# Side-chain replacements in a minibinder against a Shimia DUF6477 family protein

An arginine projects from a helix of the DUF6477 family protein of Shimia, placed where glutamates from both helices of a 63-residue minibinder can reach it. Beside it lies a largely nonpolar surface, bordered by further charged side chains. Every structure and every effect on binding described here comes from computation, and none has been measured.

Target sequence: MQDILAKLDRLNRPRLLVRAAKAGATEYARDQDLRRHISHRNLPQYSEALSYLYELENTVDQQRRNGSAAYSIVKHIDLLIAMLGEAQLLRATQSF

Starting binder sequence: MEEDEEDLLMKEELKELERIFSELESYFEKYPDDKEKLKRYRRIYRIVAKLAKEIVEYFRKNS

A model of the two together, with the target as the first chain:
């Protein structure tokens, strides 16, 4: 569980995408925003959701780096918003 | 960070923002009646427009 937050801290993404995701995370609504990426009826716990989003985001970022025609910068930002939102929720549950 | 490096980064970010706006406008045209998609894309548009305004203001202050 702590490994996933450490992995997120080591992510290196363009500053513009990170700034957009941080701004979007302030309006993050788990029920609506997470379901666009996870199609289960019961939303998973924060760390499980985050692990899934991390793997998906890595795939999307590889598409960006490769110049893939399938890459959408708007959808990438939307995914990063969900990741930051879930990470904030997970950190809140692990505070002293 | 040197001001020249920040200026170059900000110029690159403006170009990327142009691509984001273009993609958003294509989604608005493609889904004119899909309220949920429009709500999602309008939210991202507001975020990105705010970032663009911040970059424009940066260059105004440093001109």
């Amino acid at each position: 569980m702590q490994d996933i937050l450490a992995k997120l801290d080591r992510l290196n993404r363009p500053r513009l995408l990170v700034r957009a995701a941080k701004a979007g995370a302030t309006e993050y609504a788990r029920d609506q925003d997470l379901r666009r990426h996870i199609s289960h009826r019961n939303l998973p716990q924060y760390s499980e959701a985050l692990s899934y989003l991390y793997e998906l985001e890595n795939t999307v970022d590889q598409q960006r780096r490769n110049g893939s025609a399938a890459y959408s910068i708007v959808k990438h930002i939307d995914l990063l918003i969900a990741m930051l939102g879930e990470a904030q929720l997970l950190r809140a549950t692990q505070s002293f | 960070m040197e001001e020249d490096e920040e200026d170059l980064l900000m110029k690159e970010e403006l170009k990327e923002l142009e691509r984001i706006f273009s993609e958003l406008e294509s989604y608005f045209e493609k889904y004119p009646d899909d309220k949920e998609k429009l709500k999602r894309y309008r939210r991202i548009y507001r975020i990105v427009a705010k970032l663009a305004k911040e970059i424009v203001e940066y260059f105004r202050k440093n001109s």

That arginine is target R19, paired with binder E13 and E54. The binder's first helix runs past target R15, L16 and the stretch from S72 to V74, while its second covers target A20 and G24 and reaches E27, D33, R36 and D78. Each round makes one or two replacements in the best design so far and is judged against it.

## Round 1: E13Q

Binder E13, on the first helix, forms salt bridges with target R15 and R19 and rests against L16. Its replacement by glutamine is computed to be unfavorable. Q13 keeps the L16 contact and hydrogen bonds to R19, but both salt bridges disappear, as does the one between binder E6 and target R15. Since the two side chains are similar in size, the missing charge is the likely cause.

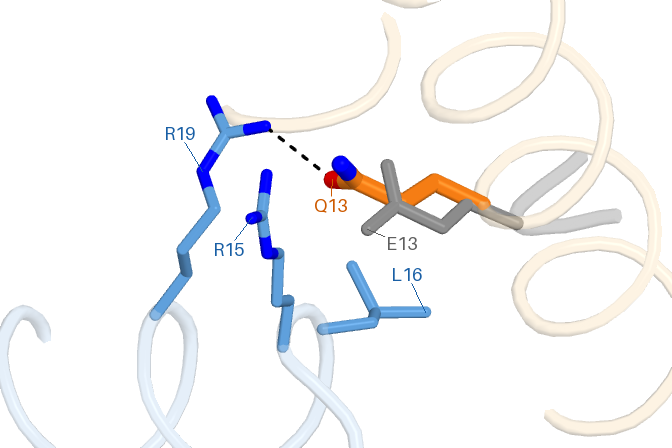
E13Q beside target R15, L16 and R19, with the old side chain in gray, the new one in orange and target residues in blue. Each close-up shows one of several predicted models, with close polar atoms joined by dashes; some don't hold up in repeat predictions, and the text doesn't count them.

## Round 2: M10F/E23L

On the first helix, binder M10 only grazes target R15, whereas E23 hydrogen bonds to target S72 and the backbone of I73 and lies against V74. M10F/E23L gives a predicted loss. F10 settles against R15, but L23 scarcely reaches the target, and binder Y27 loses its own hydrogen bond to S72. The missing polar contacts probably outweigh the added packing, although the two replacements are not separated.

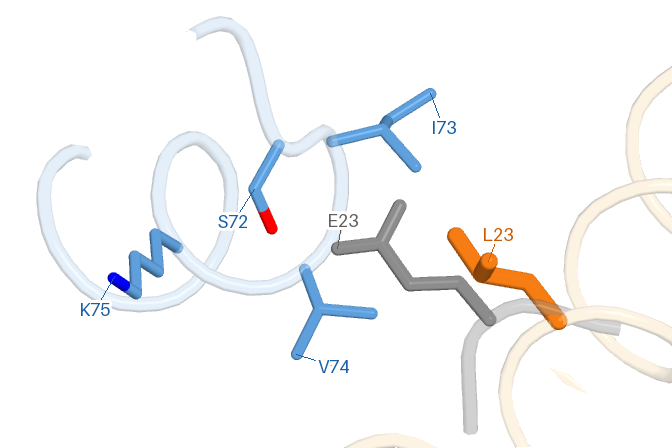
E23L with target S72, I73, V74 and K75.

## Round 3: E16W/L51W

Tryptophans replace binder E16, which touches target L16 and I73, and L51 on the second helix, which touches target R19 and A20. The result is a large predicted loss. Both make more contacts, W16 adding target P14, L17 and R64 and W51 adding L16, yet binder E6 and I47 lose their hold on target R15 and G24, respectively. The bulky rings may disturb the fit of the helices.

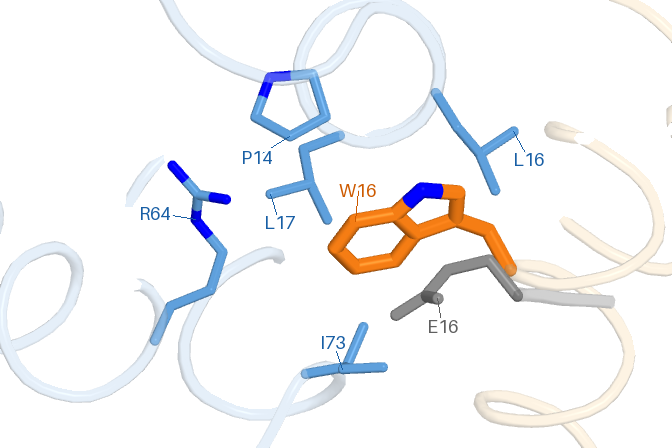
E16W among target P14, L16, L17, R64 and I73.

## Round 4: E16I/Y27K

Binder E16 lies against target L16 and I73, and Y27, further along the first helix, hydrogen bonds to target S72 and touches V74. E16I/Y27K is computed to be favorable, and both replacements are carried forward. I16 contacts only L16, which binder L51 now also reaches, while K27 has no stable partner. Isoleucine may suit this nonpolar neighborhood better than a carboxylate, but binder I44 and I47 also lose packing, and the contacts do not clearly explain the gain.

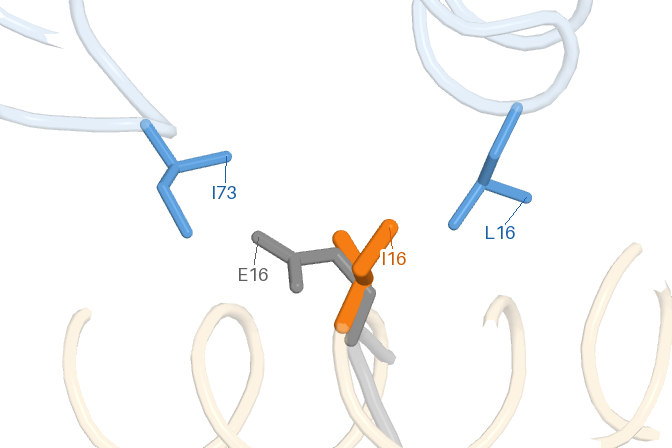
E16I next to target L16 and I73.

## Round 5: E23K

Binder E23 now hydrogen bonds to target S72 and to the backbone of both I73 and V74. Lysine in its place brings a predicted loss. K23 makes no lasting contact with the target. A carboxylate can accept hydrogen bonds from backbone amides at the start of a helix, which neither lysine nor the leucine of round 2 can do, and this plausibly underlies both results.

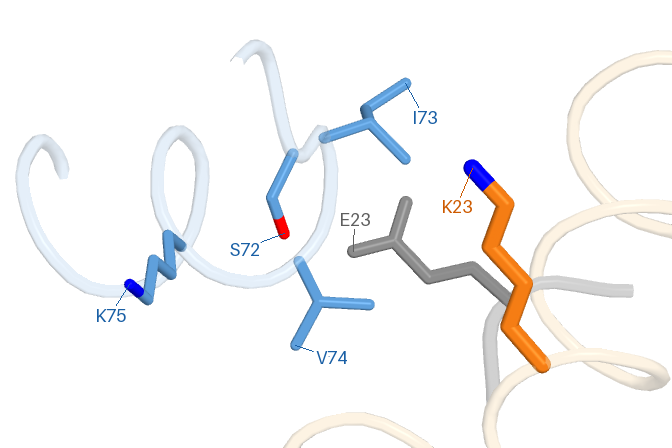
E23K with target S72, I73, V74 and K75.

## Round 6: L17E/R46K

Binder L17, on the first helix, sits against target L16, and R46, on the second, forms a salt bridge with target E27. L17E/R46K is computed to be strongly unfavorable. The binder can no longer be placed reliably on the target, so no new contacts can be described. Burying a charge against L16 could be costly, but an effect of the shorter lysine cannot be excluded.

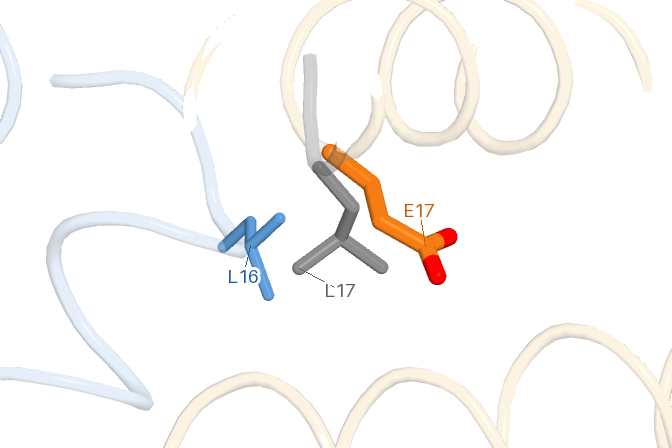
L17E beside target L16.

## Round 7: E13D

In the best design so far, binder E13 pairs with target R15 and touches L16. Shortening it to aspartate leaves predicted binding about the same, and glutamate stays. D13 forms salt bridges with both target R15 and R19. Set beside round 1, this suggests that charge matters more here than length.

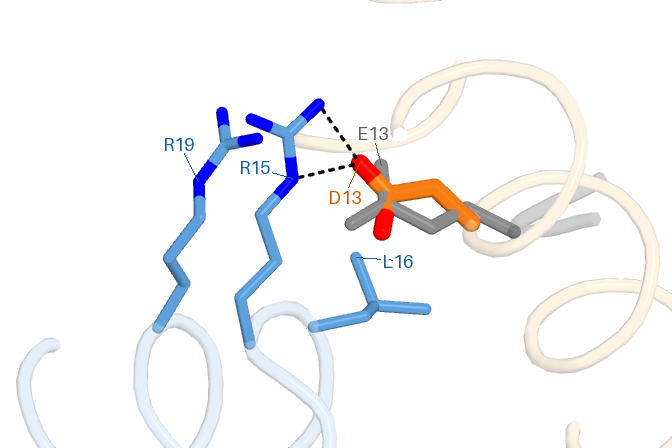
E13D with target R15, L16 and R19.

## Round 8: M10L/R19Q

Binder M10 brushes target R15, and the binder's own R19, also on the first helix, leans on target I73. M10L/R19Q is computed to be neutral and is not retained. L10 and Q19 make only glancing contact with those same partners, as might be expected of positions at the margin of the interface.

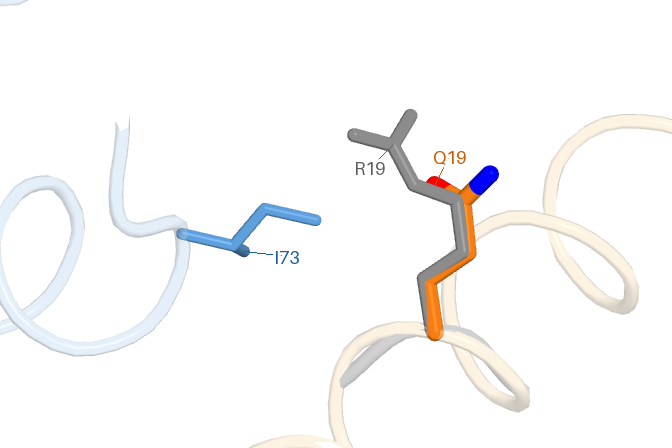
Binder R19Q next to target I73.

## Round 9: L51Q

Glutamine replaces binder L51, which nestles among target L16, R19 and A20. A predicted loss follows. Q51 still touches R19 and A20 and adds a backbone hydrogen bond with the arginine, but it leaves L16, and the salt bridge from binder E6 to target R15 is lost. The site seems to prefer a medium-sized nonpolar residue, which would also fit the tryptophan result of round 3.

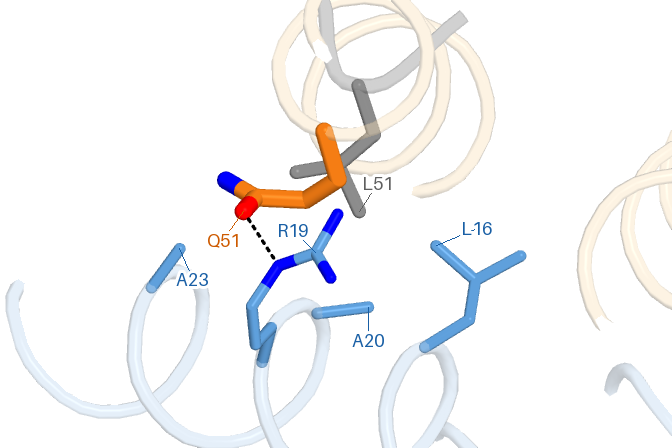
L51Q among target L16, R19, A20 and A23.

## Round 10: R40S/R43Y

Two arginines on the binder's second helix lie near the like charge of target R36: R40 touches R36 and D78, and R43 forms salt bridges with target D33 and D78. With R40S/R43Y, predicted binding is essentially unchanged, and neither replacement is kept. S40 hydrogen bonds to R36, while Y43 hydrogen bonds to the backbone of target G24 and contacts E27. Reduced repulsion and new contacts may offset the lost salt bridges.

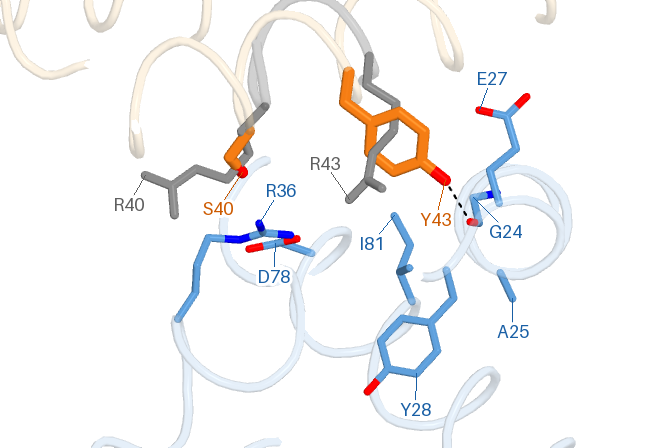
R40S/R43Y with target residues including G24, E27, R36 and D78.

## Round 11: R19Q/R40V

Binder R19 rests on target I73, and binder R40 on target R36 and D78. R19Q/R40V yields a predicted gain and becomes the best design so far. Q19 stays on I73, V40 touches R36 without bringing a positive charge, and binder E13, I20 and E23 add contacts with target L16, I77 and I73, respectively. Easing repulsion while keeping the R43 salt bridges is a plausible reason, given the neutral rounds 8 and 10, although neither replacement is tested alone.

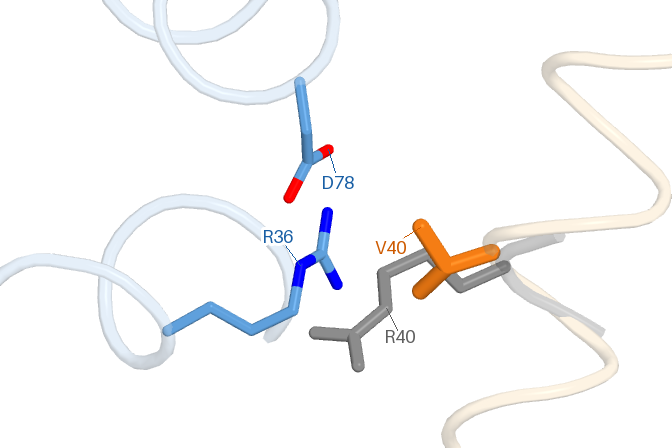
R40V beside target R36 and D78.

## Round 12: E13D/Y41F

Binder E13 bridges target R15 and R19 and hydrogen bonds to the backbone of L16, while Y41, on the second helix, touches target V74. E13D/Y41F makes no appreciable computed difference and is set aside. D13 keeps only the R15 salt bridge, and F41 remains on V74, which suggests that the tyrosine hydroxyl contributes little.

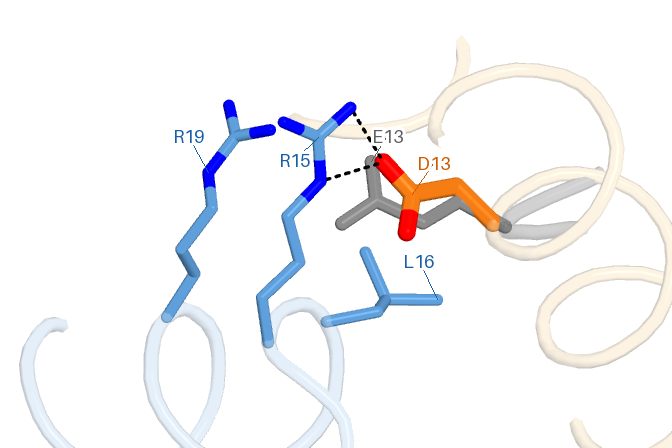
E13D near target R15, L16 and R19.

## Round 13: L17A

Binder L17, in contact with target L16, is trimmed to alanine. The replacement is computed to be favorable and is carried forward. A17 hardly reaches L16, but binder E13 gains packing against target R15, and binder I16 against target P14. A small, uncharged side chain may let the first helix settle more comfortably around L16, without the burial penalty suspected for glutamate in round 6.

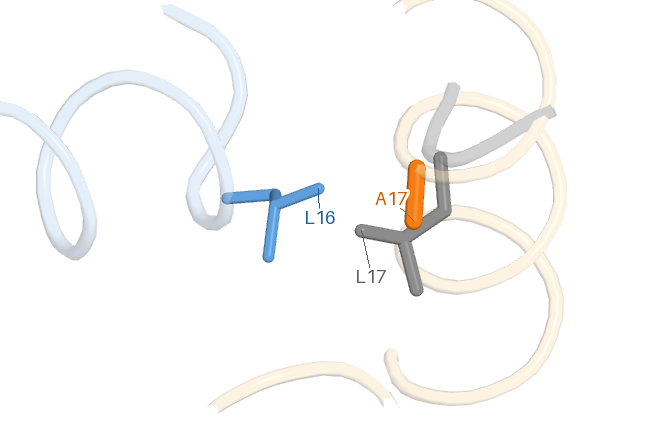
L17A beside target L16.

## Round 14: E13D

With A17 in place, binder E13 lies against target R15, L16 and R19 and pairs with both arginines. Aspartate is computed to be neutral, so E13 remains. D13 holds on to R15 and L16, while target R19 loses its salt bridges to both this position and binder E54. Those pairings appear dispensable in this setting.

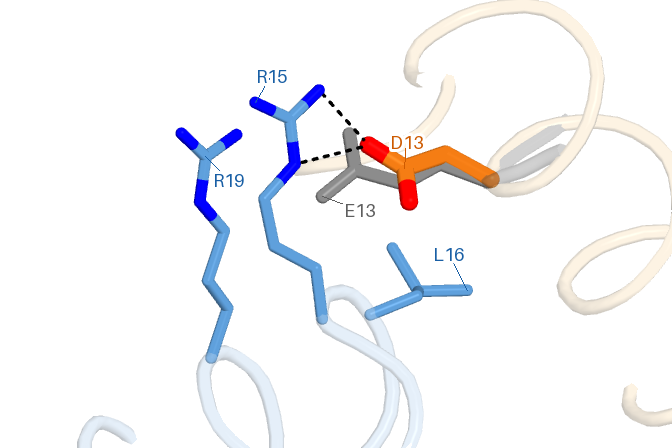
E13D alongside target R15, L16 and R19.

## Round 15: L8A

Alanine replaces binder L8, a first-helix residue with no persistent target contact. Predicted binding holds level, and the replacement is not adopted. A8 likewise has no partner, so the position probably contributes little to the interface.

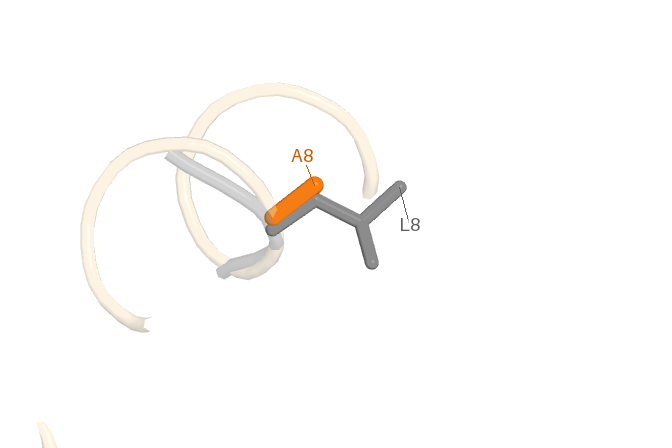
L8A, with no target residue near enough to be drawn.

## Round 16: E13D/K61L

Binder E13 engages target R15, L16 and R19, whereas K61, near the end of the second helix, has no regular partner. E13D/K61L produces neither a predicted gain nor a loss and is dropped. D13 keeps both salt bridges and hydrogen bonds to the L16 backbone, and L61 stays clear of the target. The conserved charge at position 13 likely explains the tolerance.

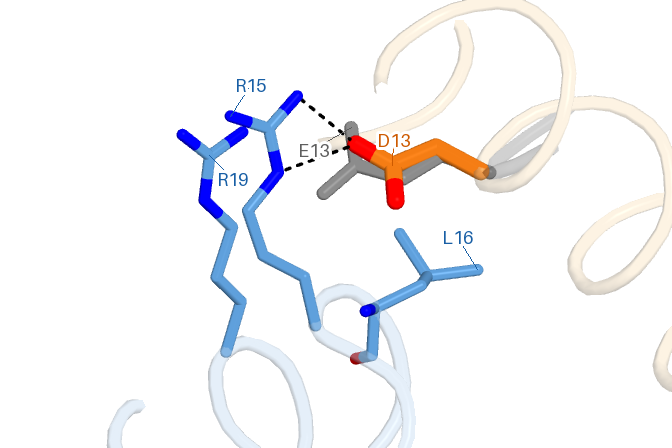
E13D with target R15, L16 and R19.

## Round 17: E13D/Y41F

The pair from round 12 is now made in the design carrying A17, where binder E13 bridges target R15 and R19 and Y41 touches target V74. The computed outcome is again neutral, leaving the best design so far unchanged. D13 pairs with both arginines and F41 stays on V74, so each seems to preserve the relevant chemistry.

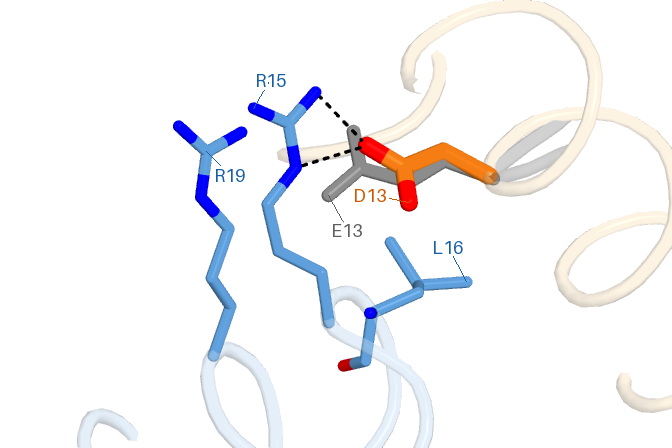
E13D beside target R15, L16 and R19.

## Round 18: E13D/I47T

Binder E13 contacts target R15, L16 and R19, and I47, on the second helix, covers target A20 and A23. E13D/I47T is computed to be unfavorable. D13 keeps the R15 salt bridge, T47 reaches only A23, and the binder shifts: its R43 parts from target D33 while its K37 approaches target R36 and D78. Because E13D alone is neutral in round 14, the smaller, more polar threonine is the likely cause.

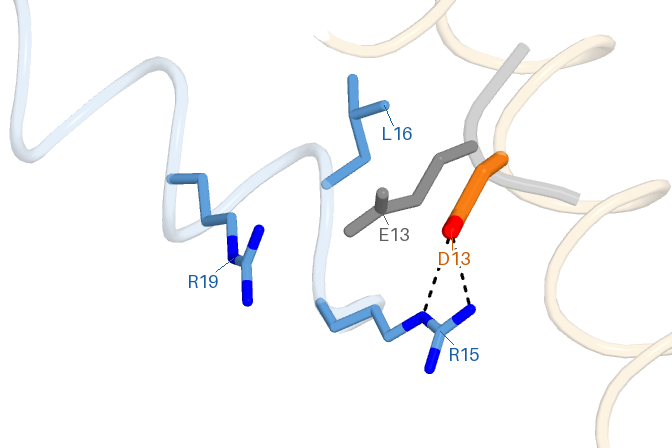
E13D near target R15, L16 and R19.

## Round 19: E13D/S22G

Aspartate replaces binder E13, the partner of target R15 and R19, and glycine replaces S22, a first-helix residue without stable target contacts. Predicted binding is about the same, and neither is kept. D13 retains both salt bridges and G22 remains unengaged. Glycine tends to destabilize helices, but no such cost is evident here.

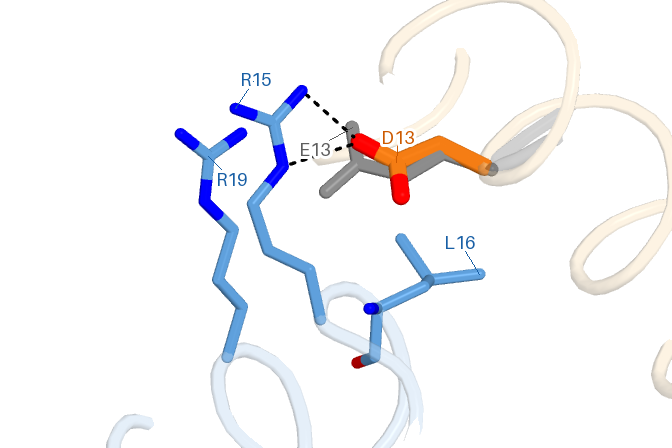
E13D alongside target R15, L16 and R19.

## The resulting design and what the predictions favor

The best design overall is that of round 13, which carries E16I/L17A/R19Q/Y27K/R40V. It shows a large predicted gain over the starting design, and its interface is modelled with confidence.

Final binder sequence: MEEDEEDLLMKEELKIAEQIFSELESKFEKYPDDKEKLKVYRRIYRIVAKLAKEIVEYFRKNS

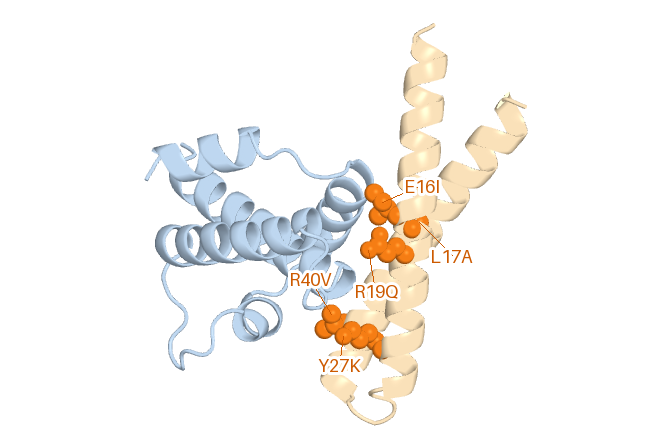
The whole final complex, with the target in pale blue, the binder in pale orange and side chains that differ from the start as orange spheres.

On the binder's first helix, the predictions favor two acidic anchors. Position 13 takes glutamate or aspartate opposite target R15 and R19, and E23 supplies hydrogen bond acceptors to target S72 and the adjoining backbone. Between them, target L16 is best met by modest nonpolar residues: alanine at 17 and, on the evidence of a paired replacement, isoleucine at 16.

On the second helix, they favor medium-sized aliphatic side chains, I47 and L51, over target A20 and its neighbors, and probably an uncharged residue at 40 beside target R36. Binder E6, R43, R46 and E54 add salt bridges, and L9, I20, L24 and I44 add packing, although their individual contributions are untested. Either tyrosine or phenylalanine serves at 41.

The predictions argue against removing the charge at binder position 13, losing the acceptor at 23, or placing polar residues at 47 and 51. The largest predicted losses come from paired tryptophans at 16 and 51 and from glutamate at 17 combined with lysine at 46. This target appears to reward matched charge and moderate size more than extra contact.